User: How can an antibody grip a site that mixes acidic, basic and greasy side chains? The target is a PilZ domain-containing protein from Oceanospirillaceae.

Target: MVSNPVNQREHPRFQPRQTISCQDLDGRISGRVMNLSESGFMLMSNAPSDVNESLIFRLELPLTPPHQITITSETIWCQKSSYSDEYGIGIQITQIDDLAYAALRRFLGDTNQATAA

Starting antibody Fv: VH: DVQLQESGPSLVKPSQTLSLTCSVTGDSITINRWSWIRKFPGNRLEYMGYVDANDDTYYNPSLKSRISITRDTSKNQYYLDLNSVTTEDTATYYCANNFGEYWGQGTLVTVSA VL: DIVLTQSPATLSVTPGNSVSLSCRASQSIEEVLHWYQQKSHESPRLLIKFADDRLSGIPSRFSGSGSGTDFTLSINSVETEDFGMYFCQQSYDDPYTFGGGTKLEIK

Advisor: It has to pair opposite charges and cover nonpolar surface without stranding polar groups. The target offers strand residues Thr94 and Gln95, then Asp97, then a helix bearing Asp98, Tyr101, Arg105 and Arg106. Numbering runs sequentially along each chain. All complexes here are modeled, and all binding outcomes are predictions rather than measurements.

User: What comes of leucine in place of heavy Asn54 and glutamine in place of heavy Asn98?

Advisor: Predicted affinity is higher, making this the working design. Leu54 still touches target Thr72 but gives up a hydrogen bond. Heavy Asn98 had no steady contact, whereas the longer glutamine hydrogen-bonds to target Asp98 and the Ile96 backbone. That reach may outweigh the losses, which include light Glu30's salt bridge to target Arg106.

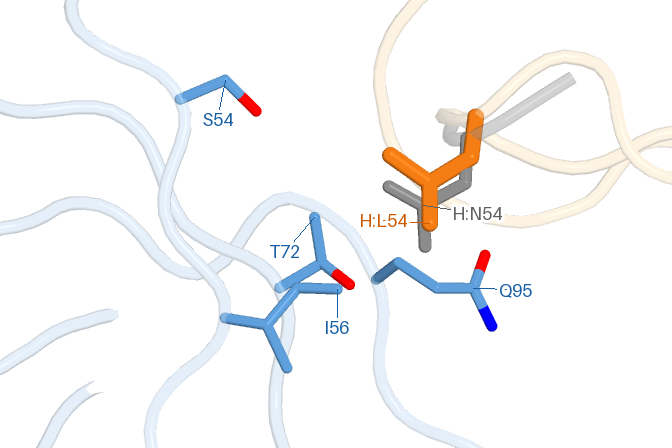
Leucine (orange) in place of heavy Asn54 (gray), near target Ile56, Thr72 and Gln95 (blue). Only one of the repeated predictions is pictured each time, with dashes for its possible hydrogen bonds; some don't hold up in repeat predictions, and the text doesn't count them.

User: Isoleucine in place of heavy Phe99, with leucine in place of light Phe50?

Advisor: Predicted affinity is far lower, and the antibody cannot be placed reliably. Both rings lay against target Tyr101, with Phe50 also covering Asp98, Ala102 and Arg105. Branched side chains may not replace those broad faces.

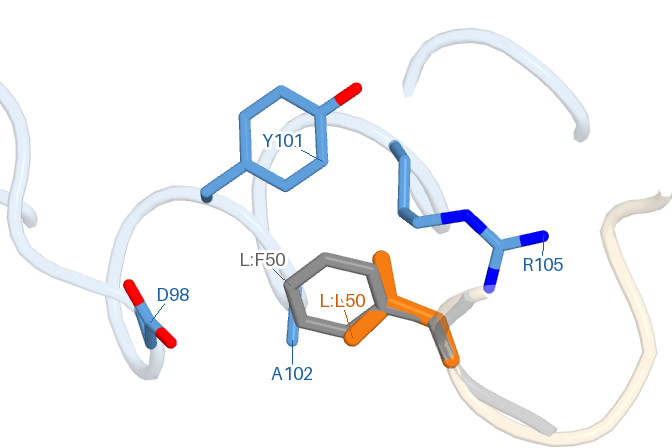
Leucine in place of light Phe50, overlaid on the earlier pose by target Tyr101 and Arg105.

User: Methionine in place of heavy Ile31, and glutamate in place of light Ser91?

Advisor: The pair gives much lower predicted affinity and no dependable pose. Ile31 touched target Thr94, and Ser91 hydrogen-bonded to target Asp98. Glutamate would plausibly repel that aspartate.

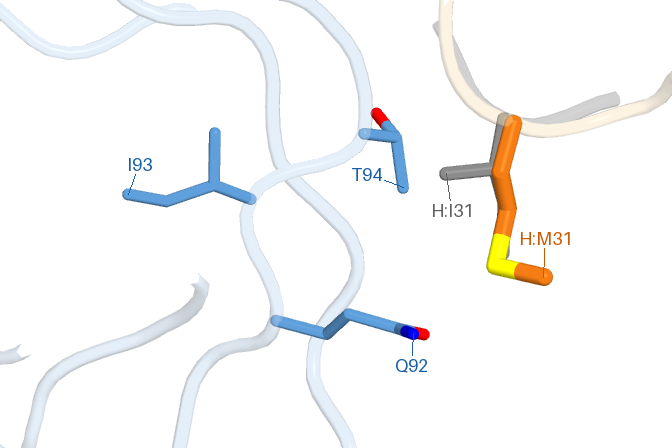
Methionine in place of heavy Ile31, overlaid on the earlier pose by target Gln92 and Thr94.

User: Lysine in place of heavy Arg33, plus glycine in place of light Asp94?

Advisor: Predicted affinity is higher, so both edits enter the working design. Arg33 formed a salt bridge with target Asp98; lysine pairs with Asp97 instead and rests against Gln95. Light position 94 has no steady contact either way, though removing an acid might suit this acidic patch.

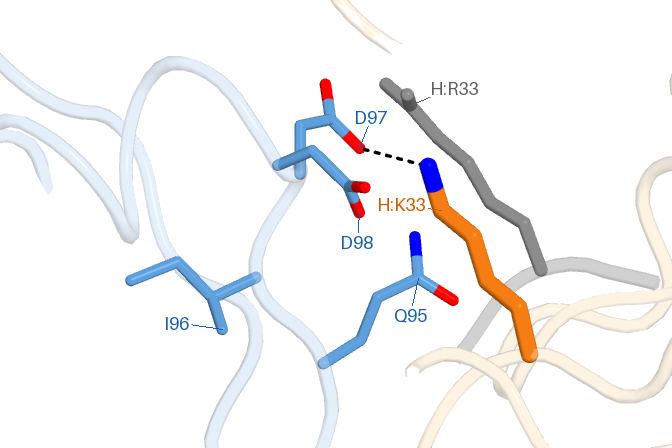
Lysine in place of heavy Arg33, beside target Gln95, Asp97 and Asp98.

User: What about arginine in place of heavy Lys33, with isoleucine in place of heavy Ala53?

Advisor: This design has lower predicted affinity. Arginine touches target Asp97 without lysine's salt bridge, a possible cause. Ile53 keeps alanine's backbone hydrogen bond to target Gln95 and reaches Thr72, which heavy Leu54 leaves.

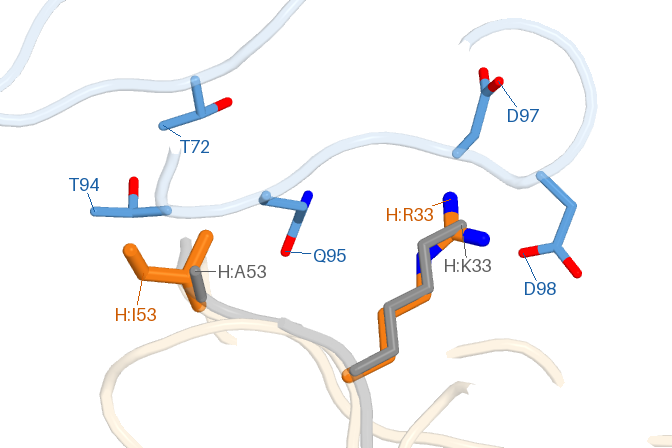
Isoleucine and arginine in place of heavy Ala53 and Lys33, near target Thr72, Gln95 and Asp97.

User: Tryptophan in place of heavy Ile31, tyrosine in place of heavy Phe99, and lysine in place of light Glu31?

Advisor: Predicted affinity is far lower, with the binding arrangement uncertain. Glu31 paired with target Arg106, which lysine would likely repel. The larger rings might also crowd target Thr94 and Tyr101.

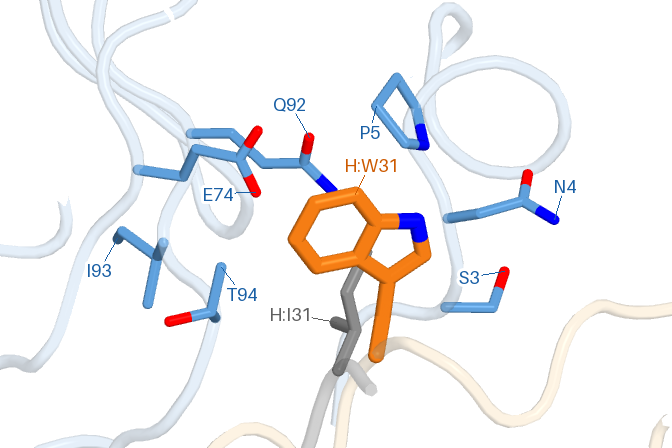
Tryptophan in place of heavy Ile31, near target Glu74, Gln92 and Thr94.

User: Leucine in place of heavy Lys33, and asparagine in place of light Tyr92?

Advisor: Much lower affinity is predicted, and no trustworthy complex emerges. Leucine cannot form lysine's salt bridge to target Asp97, and small, polar asparagine probably covers target Leu99 less well than tyrosine.

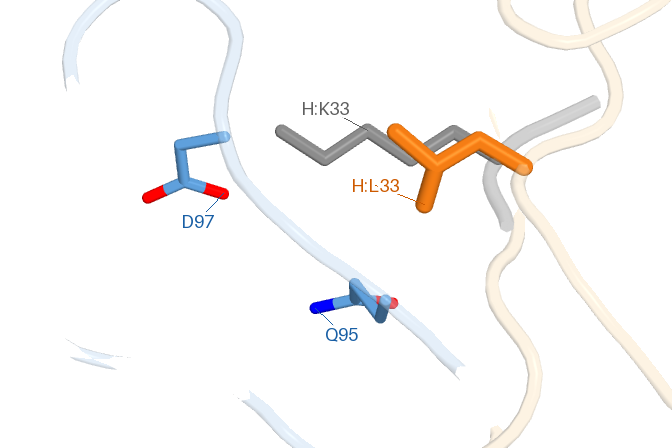
Leucine in place of heavy Lys33, overlaid on the earlier pose by target Gln95 and Asp97.

User: Lysine in place of heavy Gly26, with phenylalanine in place of heavy Ile31?

Advisor: Predicted affinity comes out far lower. Position 26 still has no steady contact, and phenylalanine meets target Thr94 as isoleucine did. Heavy Leu54 leaves target Thr72, but that hardly explains so large a drop.

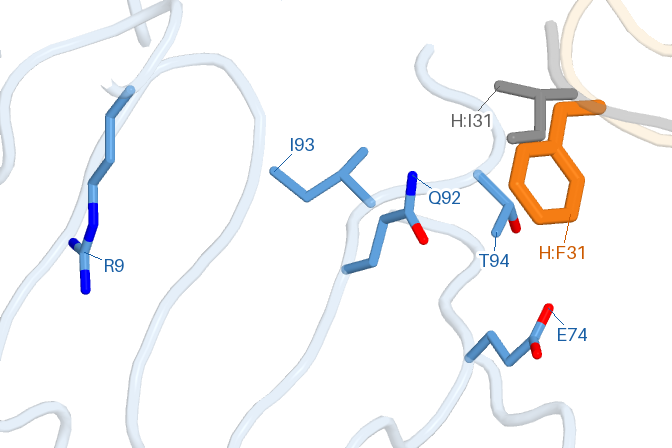
Phenylalanine in place of heavy Ile31, near target Gln92 and Thr94.

User: Asparagine in place of heavy Thr30, and arginine in place of heavy Tyr102?

Advisor: Together they give lower predicted affinity. Before and after, position 30 only grazes target Thr94 and position 102 has no steady partner, so the contacts offer no explanation.

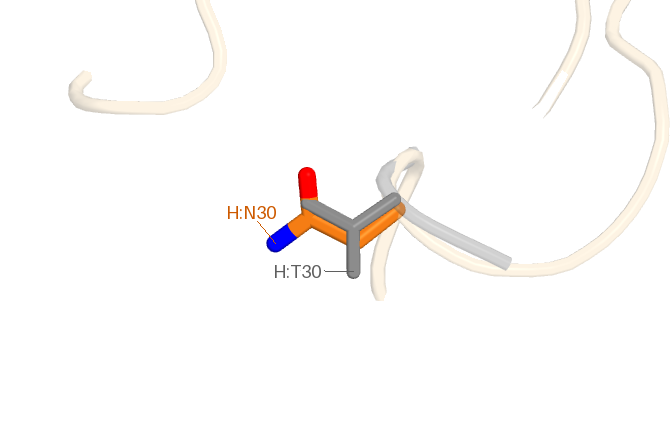
Asparagine in place of heavy Thr30, with no target residue close enough to draw.

User: Lysine in place of heavy Ile31, leucine in place of light Val32, and lysine in place of light Tyr96?

Advisor: Predicted affinity is higher, and this becomes the working design. Lys31 stays against target Thr94 and adds a hydrogen bond to Gln92. Where valine only brushed the target helix, Leu32 nestles against Asp98, Leu99 and Ala102. Lys96 forms a salt bridge with target Asp98, where tyrosine had no steady contact. Any of these could contribute.

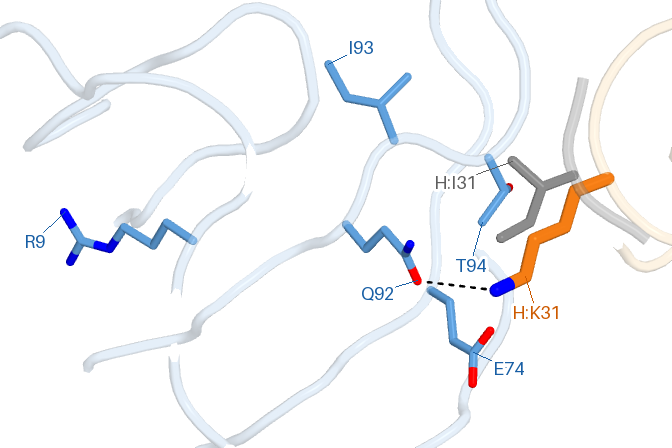
Lysine in place of heavy Ile31, near target Glu74, Gln92 and Thr94.

User: Glutamate in place of heavy Lys31, with valine in place of light Phe50?

Advisor: Lower affinity is predicted. Glutamate keeps the hydrogen bond to target Gln92 but brings a like charge near target Glu74. Valine touches target Tyr101, Ala102 and Arg105 as the ring did, presumably over less area.

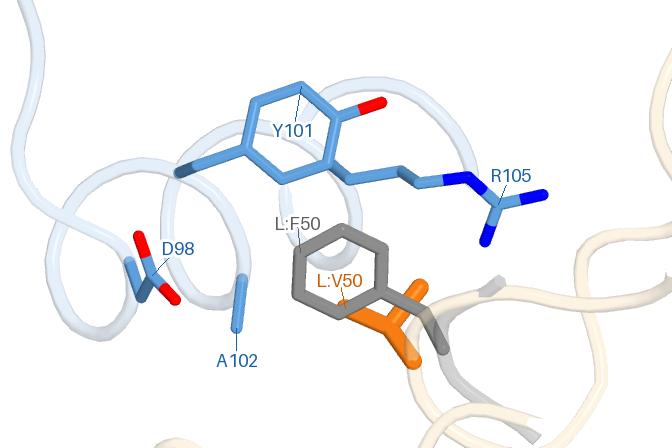
Valine in place of light Phe50, facing target Tyr101, Ala102 and Arg105.

User: Aspartate in place of heavy Gln98, and threonine in place of light Asp53?

Advisor: Predicted affinity is far lower, and the antibody shifts position. The new aspartate loses glutamine's hydrogen bonds to target Ile96 and Asp98, perhaps being too short and repelled by that acid. Threonine trades a salt bridge with target Arg105 for a hydrogen bond.

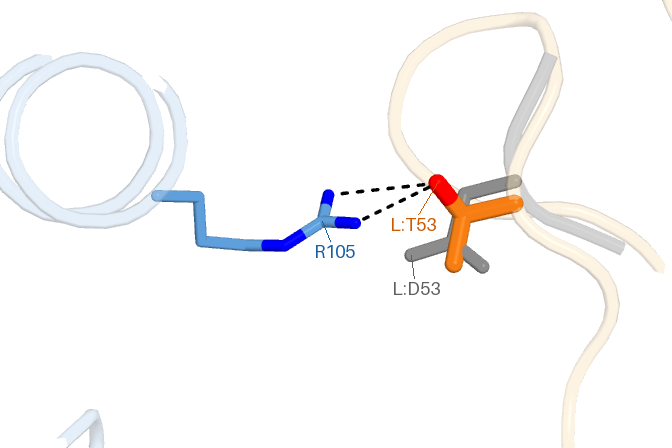
Threonine in place of light Asp53, beside target Arg105.

User: Asparagine in place of heavy Lys33, phenylalanine in place of light Leu32, and lysine in place of light Ser91?

Advisor: These yield much lower predicted affinity and an unresolved pose. Asparagine lacks the charge that paired with target Asp97, and the two larger side chains may overfill the space around target Asp98.

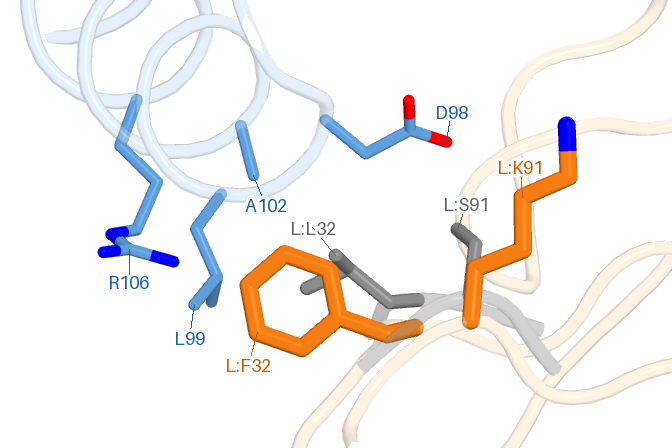
Phenylalanine and lysine in place of light Leu32 and Ser91, overlaid on the earlier pose by target Asp98, Leu99 and Ala102.

User: Tyrosine in place of heavy Asp52, with asparagine in place of heavy Gln98?

Advisor: Predicted affinity ends up far lower, without a credible placement. Asp52 hydrogen-bonded to target Gln95, where a ring may not fit. Asparagine probably falls short of target Ile96 and Asp98, as in the starting antibody.

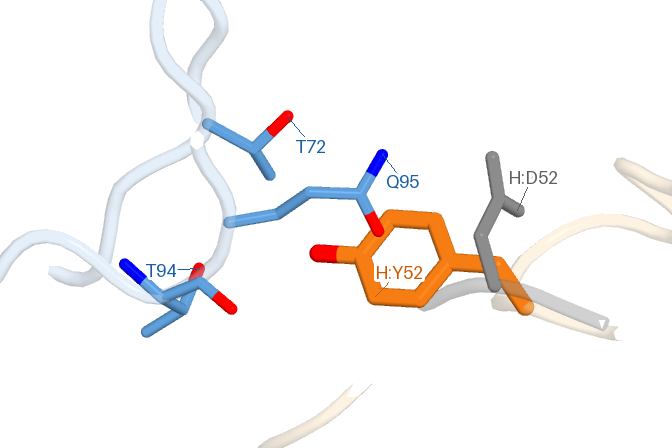
Tyrosine in place of heavy Asp52, overlaid on the earlier pose by target Thr72, Thr94 and Gln95.

User: Aspartate in place of heavy Phe99, and arginine in place of light Lys96?

Advisor: Far lower affinity is predicted, and the model settles on no reliable pose. Aspartate replaces a ring that covered target Asp98 and Tyr101, likely setting acid against acid. Arginine keeps lysine's charge but may fit differently beside target Asp98.

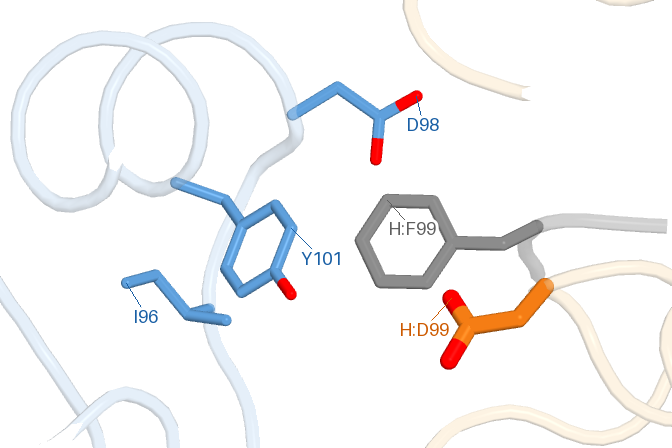
Aspartate in place of heavy Phe99, near target Ile96, Asp98 and Tyr101.

User: Which design is best overall?

Advisor: The working design with heavy Lys31, Lys33, Leu54 and Gln98, and light Leu32, Gly94 and Lys96. Its predicted affinity is far higher than the starting antibody's, and its interface is modeled with confidence.

Final sequence: VH: DVQLQESGPSLVKPSQTLSLTCSVTGDSITKNKWSWIRKFPGNRLEYMGYVDALDDTYYNPSLKSRISITRDTSKNQYYLDLNSVTTEDTATYYCANQFGEYWGQGTLVTVSA VL: DIVLTQSPATLSVTPGNSVSLSCRASQSIEELLHWYQQKSHESPRLLIKFADDRLSGIPSRFSGSGSGTDFTLSINSVETEDFGMYFCQQSYDGPKTFGGGTKLEIK

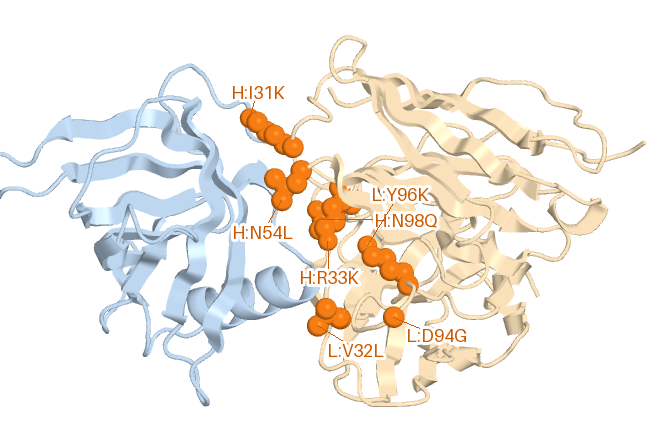
The final complex, with the target pale blue, the binder pale orange and changed side chains as orange spheres.

User: What does this target want from a binder?

Advisor: The predictions favor lysines at heavy 33 and light 96 opposite target Asp97 and Asp98, with heavy Gln98 and small light Ser91 hydrogen-bonding to Asp98. Light Glu30, Glu31 and Asp53 supply acids for target Arg105 and Arg106. Along the target strand, heavy Lys31, Asp52 and the backbones of Asn32 and Ala53 provide hydrogen bonds. The helix's nonpolar surface suits rings at heavy Phe99 and light Phe50 and Tyr92, alongside light Leu32.

Since the edits came in groups, individual effects remain inferences. Still, the predictions argue against acids near target Asp98 or Glu74, a base facing Arg106, shrinking those rings, and aromatic bulk at heavy 31, heavy 52 or light 32.